User: The target is a bacterial DUF5615 domain-containing protein: MKFIVDAQLPPALAEWLGGQGHDAVHAMNSVGVHAPDSAVWDAAKREDRVIVTKDRDFAVWASARRAGPQVVWLRLGNATTHSLLAWLEPRWPSILALLLEETRLVEVRA

The starting nanobody, numbered sequentially like the target, is: DVQLVESGGGLVQAGGSLRLSCAASGFSIRDYVMYWGRQAPGKGREWVSGISPGRGRTAYASSVKGRFTISRDNAKNTLYLQMNNLKPEDTALYYCAKLTKDIDEPAYWGQGTQVTVSS

Predicted complex (target, then binder):
Amino acid sequence: MKFIVDAQLPPALAEWLGGQGHDAVHAMNSVGVHAPDSAVWDAAKREDRVIVTKDRDFAVWASARRAGPQVVWLRLGNATTHSLLAWLEPRWPSILALLLEETRLVEVRA
Amino acid sequence: DVQLVESGGGLVQAGGSLRLSCAASGFSIRDYVMYWGRQAPGKGREWVSGISPGRGRTAYASSVKGRFTISRDNAKNTLYLQMNNLKPEDTALYYCAKLTKDIDEPAYWGQGTQVTVSS
């Protein structure tokens, strides 16, 4: 599947998704690290990418808007890159299941 | 009891084809997202393909898109992976999984079938 990882998440998450077999880009390599959230949303819509983010604003947009990209909302506090990936790895198959069933917002709680 | 039994693996020359099967029991595959993954020796697990319930949406890892096809036969309760134009880097243990929508619940995995692609 295709993903864009929001700038607040580490670039290593996009690399990890690539290793899992996905086409993933980090926002720094797409719209830039300082781009507004609307630019990330529009790029994801244009490129048919799922947004991976910690930002509640994308979650609100996914719930409120009739059309647009799917959003994976990671609800964990500040974590090292290693801790983030260790937390995400066992959950990733179920996240994929929800995305394949066209769920608009996948909320992943710690 | 939920069981997933993979078969159809083997040794094949590069450029060849194999068809993997995953026979499911204890649940109906029509109702779940089904998943093919693979693991090469000494490496992490990699997603290969998924299929949503019913006649559902399919998706593929970029490394296999255009070469592999996921399908299911709901009457036989069996998941398939048709693998064409095989490459040495496709060498791995291939396993199927029943995915659950509950993120805190583990998926059910088969034990796998070995695919070895010789150059």
């Amino acid at each position: 599947m295709k993903f864009i990882v929001d700038a607040q998440l580490p670039p290593a998450l996009a690399e990890w998704l690539g290793g899992q077999g996905h086409d993933a880009v980090h926002a720094m390599n797409s719209v830039g690290v300082h781009a507004p959230d609307s630019a990330v949303w529009d790029a994801a819509k244009r490129e048919d990418r799922v947004i991976v983010t910690k930002d509640r604003d994308f979650a609100v947009w996914a719930s409120a808007r009739r059309a647009g990209p799917q959003v994976v909302w990671l609800r964990l506090g500040n974590a090292t890159t290693h801790s983030l990936l260790a937390w995400l790895e066992p959950r990733w198959p179920s996240i994929l299941a929800l995305l394949l069933e066209e769920t608009r917002l996948v909320e992943v709680r710690a | 009891d939920v069981q997933l039994v993979e078969s159809g693996g083997g040794l094949v020359q590069a450029g060849g084809s194999l068809r993997l099967s995953c026979a499911a029991s204890g649940f109906s595959i029509r109702d779940y997202v089904m998943y093919w993954g693979r693991q090469a020796p000494g490496k992490g697990r990699e997603w290969v393909s998924g299929i949503s319930p019913g006649r559902g949406r399919t998706a593929y890892a970029s490394s296999v898109k255009g070469r592999f096809t996921i399908s299911r036969d709901n009457a036989k309760n069996t998941l398939y992976l048709q693998m064409n134009n095989l490459k040495p880097e496709d060498t791995a243990l291939y396993y199927c999984a029943k995915l659950t929508k509950d993120i805190d619940e583990p998926a059910y995995w088969g034990q796998g079938t070995q695919v070895t692609v010789s150059s």

Advisor: Every structure and binding outcome here comes from prediction rather than measurement.

User: What happens with arginine in place of Pro53 in the binder's CDR2 and serine in place of Thr100 in CDR3?

Advisor: The pair is expected to enhance affinity, and this candidate becomes the incumbent. Proline only rests against target Glu101, while arginine adds a salt bridge and a backbone hydrogen bond, plausibly suiting that acidic site. Ser100 keeps threonine's backbone bond to target Ser94.

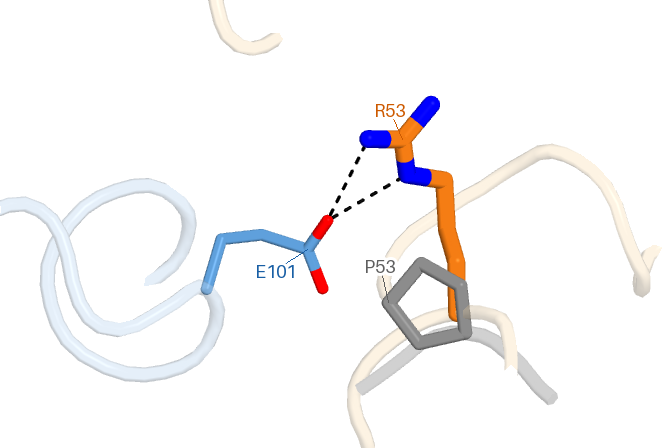
Arginine in place of Pro53 beside target Glu101, with the old side chain gray, the new one orange and target residues blue. Each close-up shows one of several predicted models, with close polar atoms joined by dashes; the text follows the consensus of the predictions, so the two can differ.

User: What about phenylalanine in place of Ser52 and glutamate in place of Ala59, both in CDR2?

Advisor: This is expected to reduce affinity sharply. Ser52 lies against target Leu100, and Ala59 grazes target Met1 and Leu100. The candidate has no reliable docked structure, so crowding by the ring or a misplaced charge is only a guess.

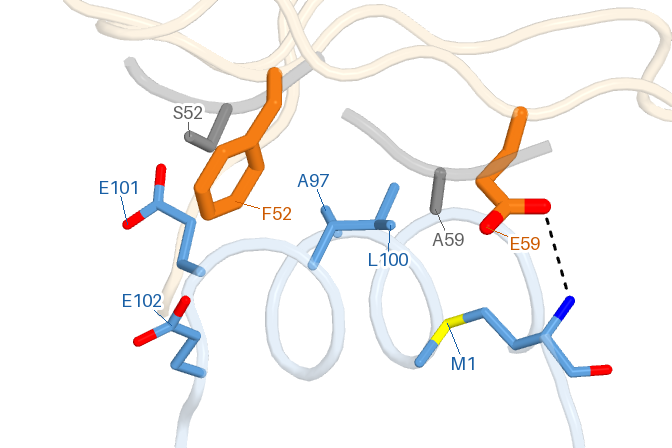
Phenylalanine in place of Ser52 and glutamate in place of Ala59, with target Met1, Leu100 and Glu101.

User: And tryptophan in place of Gly50 in CDR2?

Advisor: A large reduction in affinity is expected. Glycine just brushes target Leu100, and with tryptophan the binder cannot be placed confidently. There is probably too little room for an indole ring.

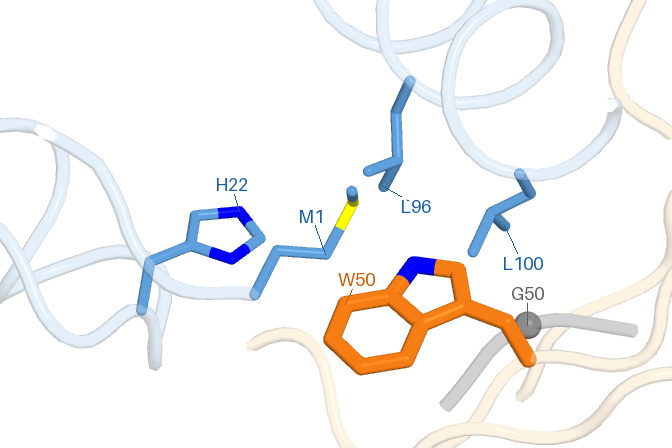
Tryptophan in place of Gly50, with target His22, Leu96 and Leu100.

User: How does glutamine in place of Val33 in CDR1 fare?

Advisor: It is expected to reduce affinity greatly. Valine nestles against target Ala97, Leu100 and Glu101, whereas glutamine yields no dependable complex. This stretch of helix may prefer a compact, nonpolar partner.

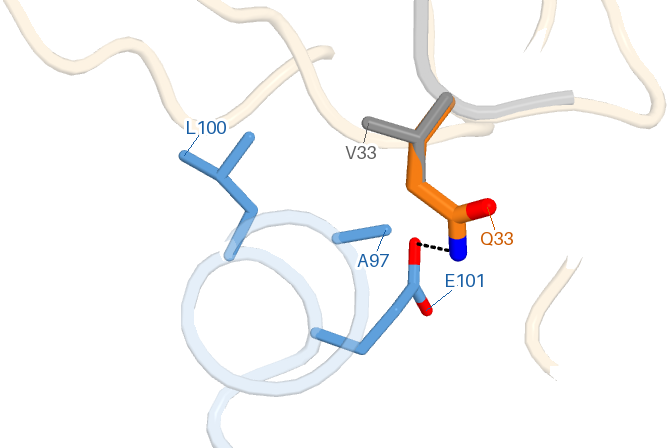
Glutamine in place of Val33, with target Ala97, Leu100 and Glu101.

User: What about arginine in place of Gly50 with asparagine in place of Arg53?

Advisor: Together they are expected to reduce affinity steeply. Arg50 meets target Leu100 and takes over the salt bridge to target Glu101, while Asn53 has no lasting contact. The binder shifts, and its Val33 leaves target Ala97 and Glu101, suggesting that the relocated charge comes at a cost in fit.

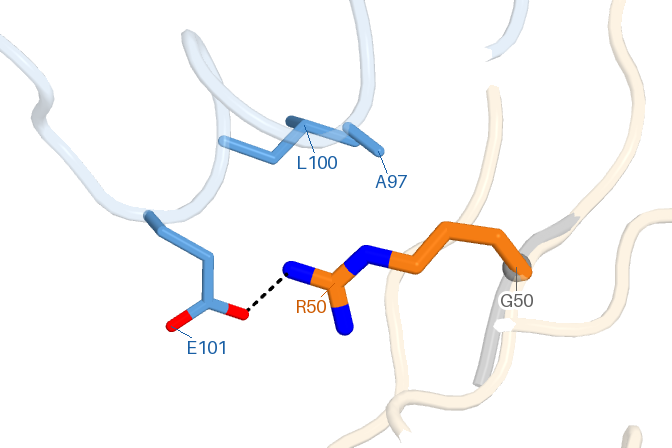
Arginine in place of Gly50 near target Ala97, Leu100 and Glu101, with the old binder overlaid on the new pose.

User: What does asparagine in place of Thr58 in CDR2 do?

Advisor: It is expected to enhance affinity and joins the incumbent. Neither residue touches the target steadily, so the effect seems indirect. Neighboring binder Arg57 trades a hydrogen bond to target Leu99's backbone for one to target Gln70, and gains packing and a backbone-to-backbone bond with target Leu100. That may outweigh binder Lys101's lost packing against target Glu101.

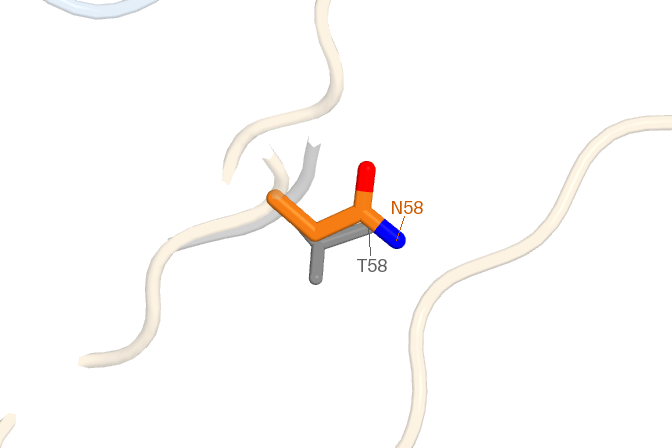
Asparagine in place of Thr58, with no target residue near enough to draw.

User: How about methionine in place of Gly56 and isoleucine in place of Ala59, both in CDR2?

Advisor: These are expected to reduce affinity considerably. Met56 loses glycine's faint contacts with target Leu100 and Glu102. Ile59 keeps alanine's contact with target Met1 and reaches Leu100, but binder Arg57 loses its backbone bond to that leucine. Either replacement could be displacing the loop.

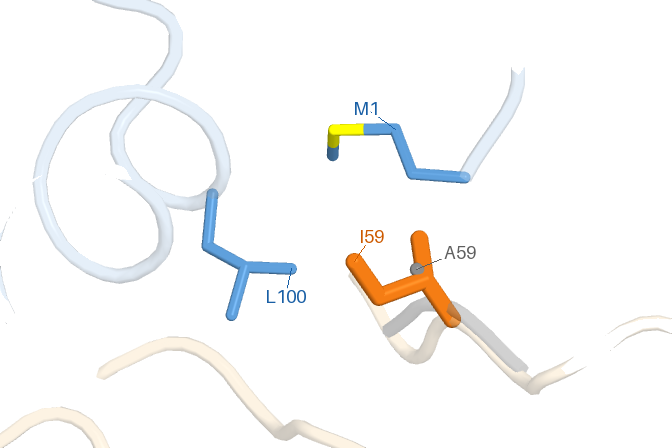
Isoleucine in place of Ala59, with target Met1 and Leu100.

User: And phenylalanine in place of Gly50 with asparagine in place of Ser100?

Advisor: The expectation is much reduced affinity. No trustworthy complex emerges, so the fate of the contacts with target Leu100 and Ser94 is unknown. The resemblance to the tryptophan candidate suggests crowding at binder position 50, though Asn100 may contribute.

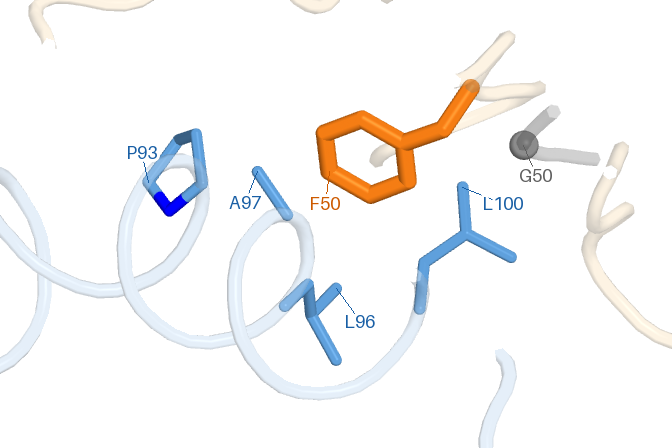
Phenylalanine in place of Gly50, with target Leu96, Ala97 and Leu100.

User: What about alanine in place of Gly56 and leucine in place of Ala59?

Advisor: They are expected to reduce affinity sharply. Ala56 makes no stable contact, and Leu59 touches target Leu100 as well as Met1. Binder Arg57 gives up its bonds to target Gln70 and Leu100, and the added packing apparently cannot compensate.

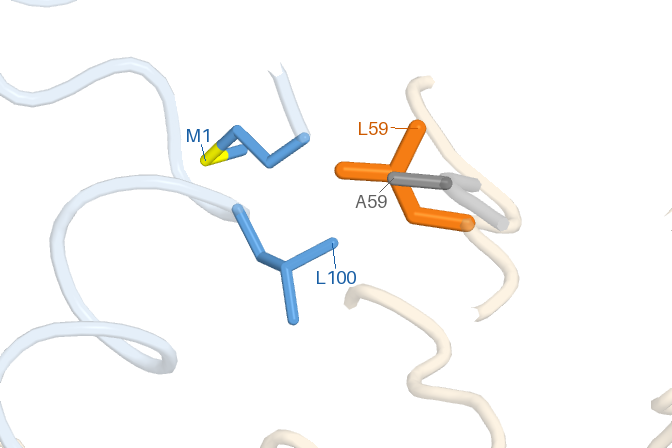
Leucine in place of Ala59, with target Met1 and Leu100.

User: What follows from lysine in place of Arg57 with leucine in place of Ala59?

Advisor: A steep reduction in affinity is expected. Leu59 again reaches target Leu100, but Lys57 only leans on target Glu102, without arginine's bonds to target Gln70 and Leu100. Keeping the positive charge seems insufficient in this pairing.

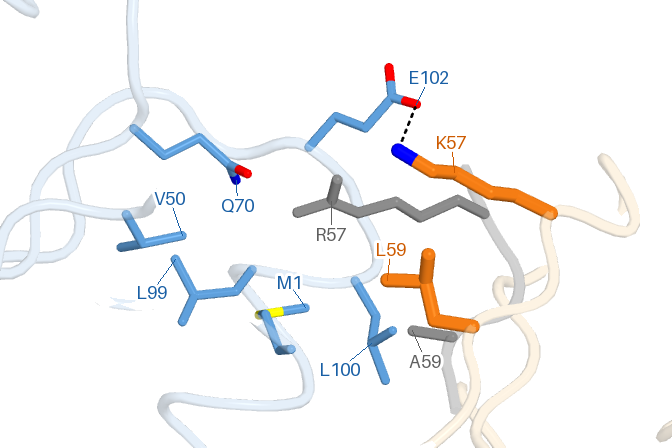
Lysine in place of Arg57 and leucine in place of Ala59, with target Met1, Gln70, Leu100 and Glu102.

User: And arginine in place of Gly56 with histidine in place of Arg57?

Advisor: This candidate is expected to reduce affinity. Arg56 gains a salt bridge to target Glu102, and His57 still rests on target Leu100. However, both of Arg57's hydrogen bonds disappear, and they may be worth more than the new charge pair.

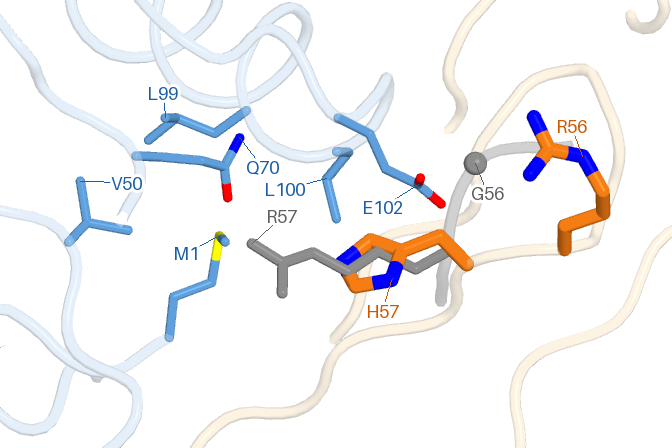
Arginine in place of Gly56 and histidine in place of Arg57, with target Gln70, Leu100 and Glu102.

User: How does asparagine in place of Asp102 in CDR3 fare?

Advisor: It is expected to leave affinity about unchanged, so the incumbent keeps aspartate. Both residues bond to target Ser94 through their backbone, which may explain why the charge matters little.

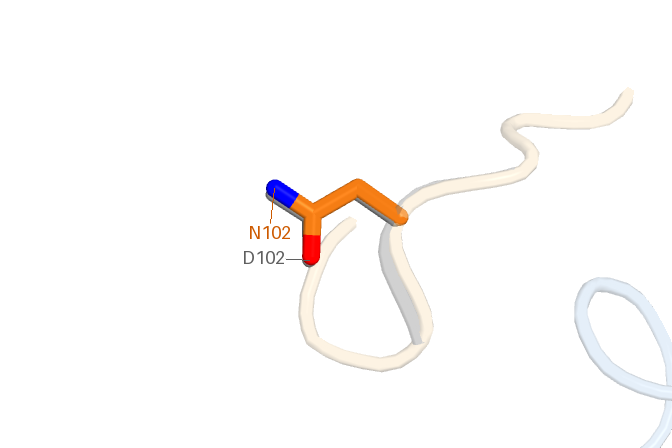
Asparagine in place of Asp102, with no target residue close enough to show.

User: What about asparagine in place of both Gly50 and Asp102?

Advisor: That is expected to reduce affinity greatly. Asn50 presses on target Leu100, Asn102 only skims target Ser94, and binder Val33 and Arg57 lose target Leu100 and Gln70, respectively. Since Asn102 alone is about neutral, Asn50 is the likelier cause.

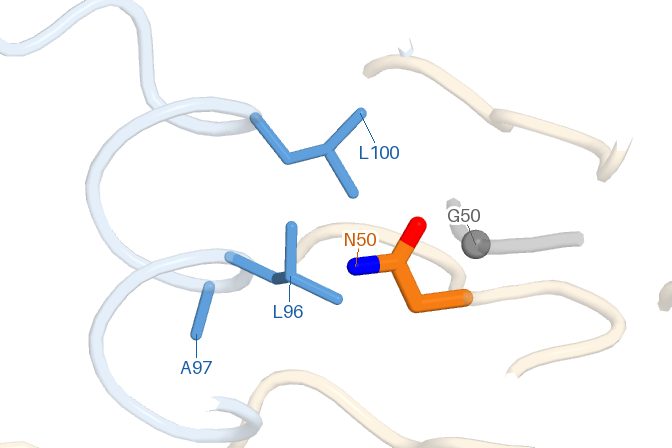
Asparagine in place of Gly50, with target Leu96, Ala97 and Leu100.

User: And threonine in place of Ser100?

Advisor: The reversal is expected to reduce affinity, indicating that serine helps in its own right. Both form the same backbone bond to target Ser94, so the contacts leave the difference unexplained.

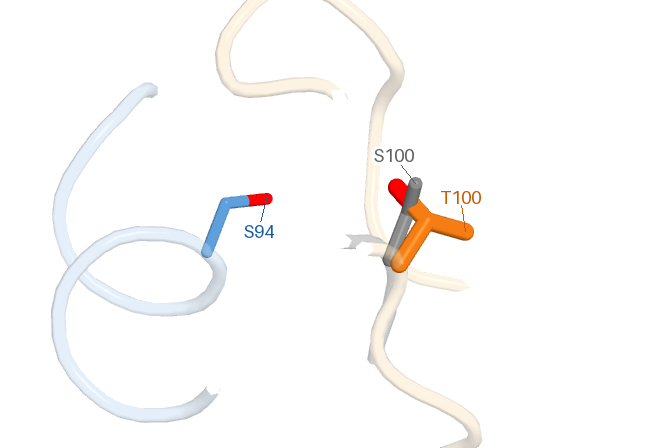
Threonine in place of Ser100, with target Ser94.

User: What does threonine in place of Ser52 do?

Advisor: It is expected to reduce affinity severely. Threonine presses against target Leu100 and Glu101, which serine only grazes in the incumbent. Binder Arg57 gains a salt bridge to target Glu102 but loses its bonds to target Gln70 and Leu100. One extra methyl group may be enough to unseat the loop.

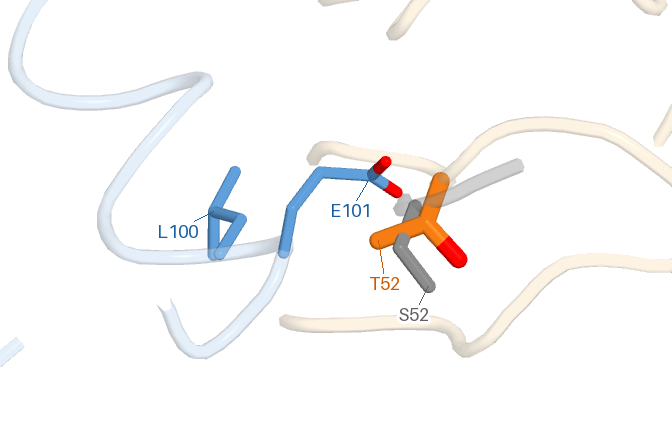
Threonine in place of Ser52, with target Leu100 and Glu101.

User: How about methionine in place of Gly50 and histidine in place of Arg55 in CDR2?

Advisor: Reduced affinity is expected. Met50 reaches target Leu96 and Leu100, while His55 loses arginine's slight contact with target Glu102. Binder Val33 leaves target Leu100, and binder Arg57 exchanges target Gln70 for Glu102. Even a flexible, nonpolar side chain at position 50 may disturb its neighbors, though His55's share is unknown.

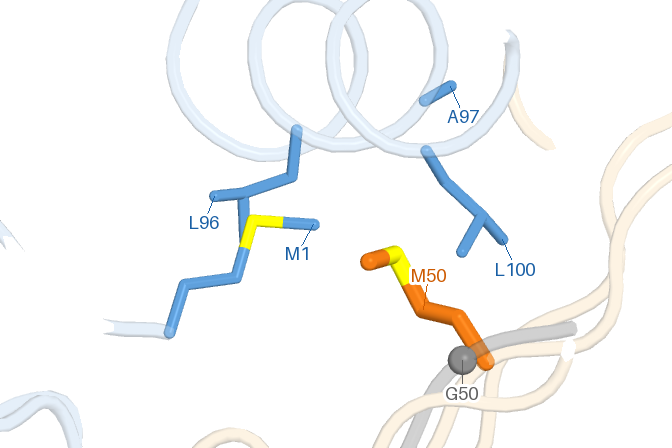
Methionine in place of Gly50, with target Leu96 and Leu100.

User: And phenylalanine in place of Arg53 with aspartate in place of Ser100?

Advisor: The combination is expected to reduce affinity. Phe53 retains the packing and backbone bond with target Glu101 but cannot form the salt bridge, while Asp100 still bonds to target Ser94. The missing charge pair is a plausible cause, but neither replacement appears alone.

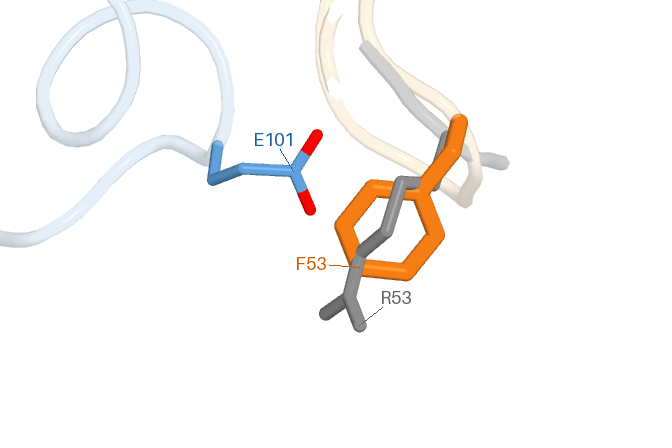
Phenylalanine in place of Arg53, with target Glu101.

User: What about tyrosine in place of Leu99 in the binder's CDR3?

Advisor: Tyrosine is expected to reduce affinity sharply. Leucine covers target Pro93 and Ala97, whereas tyrosine keeps only Pro93. Binder Ser100 and Asp102 also lose their backbone bonds to target Ser94, as if the ring pushes CDR3 off the helix.

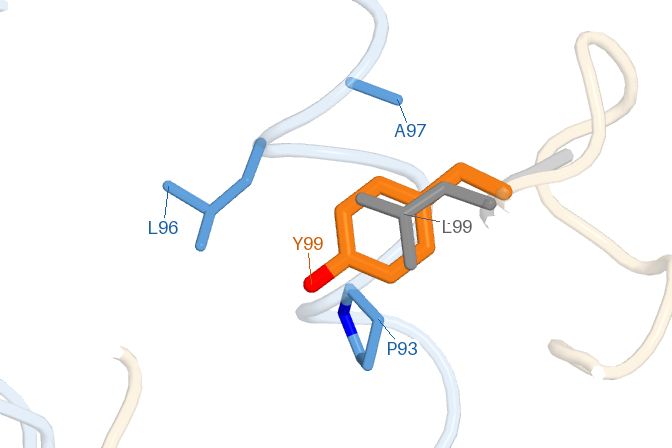
Tyrosine in place of Leu99, with target Pro93, Leu96 and Ala97.

User: And valine in place of both Leu99 and Ile103 in CDR3?

Advisor: This is expected to enhance affinity and becomes the incumbent. Val99 holds on to target Pro93 and Ala97, while Val103 keeps target Ser94 but gives up Arg91, Leu98 and Val108. Binder Tyr35 gains packing against target Pro93 and hydrogen bonds to the backbone of Pro93 and Ala97. Smaller side chains may let the helix settle closer, though neither valine can be credited separately.

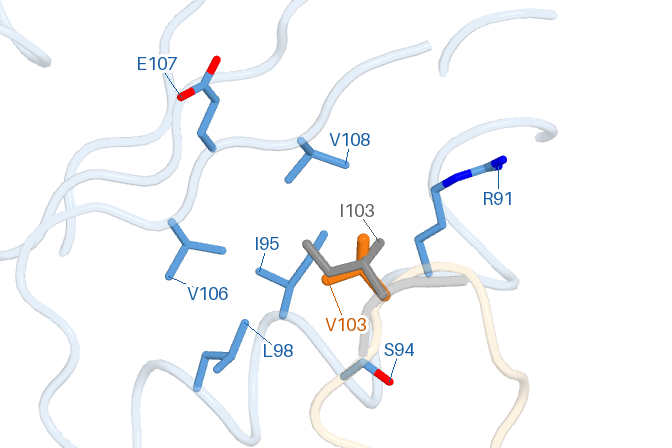
Valine in place of Ile103, with target Arg91, Ser94, Leu98 and Val108.

User: Which design is best overall, and what does this target want?

Advisor: The best carries Arg53, Asn58, Val99, Ser100 and Val103, which together are expected to enhance affinity greatly over the start: DVQLVESGGGLVQAGGSLRLSCAASGFSIRDYVMYWGRQAPGKGREWVSGISRGRGRNAYASSVKGRFTISRDNAKNTLYLQMNNLKPEDTALYYCAKVSKDVDEPAYWGQGTQVTVSS

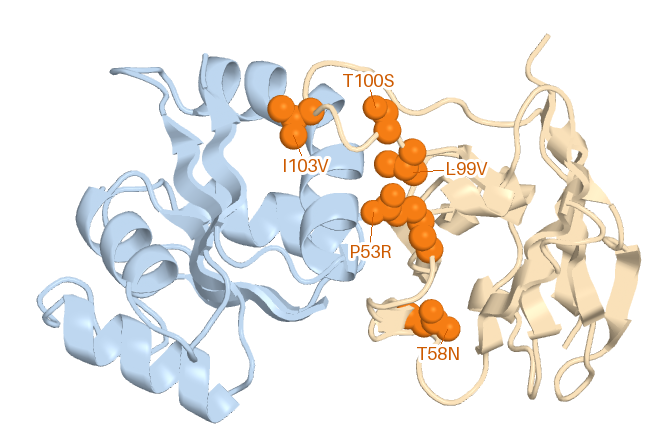
The whole final complex, with the target pale blue, the binder pale orange and side chains that differ from the start as orange spheres.

The predictions favor a close fit along the target helix from Pro93 to Glu101. On the binder, that means compact nonpolar residues at 33 and 99, a hydrogen-bonding tyrosine at 35, and serine at 100, whose backbone meets target Ser94. They also favor arginine at 53 for target Glu101, and arginine at 57 for target Gln70 and Leu100, apparently helped by binder Asn58. Binder Asp104 pairs with target Arg91, while framework Trp47 and Ser62 make backbone bonds to target Gln20 and Gly21.

Binder positions 50, 52, 56 and 59 look best left small, although the evidence for 56 and 59 comes only from paired replacements. The predictions disfavor glutamine at 33, tyrosine at 99, and added CDR2 bulk that gains contacts at the expense of Arg57's hydrogen bonds.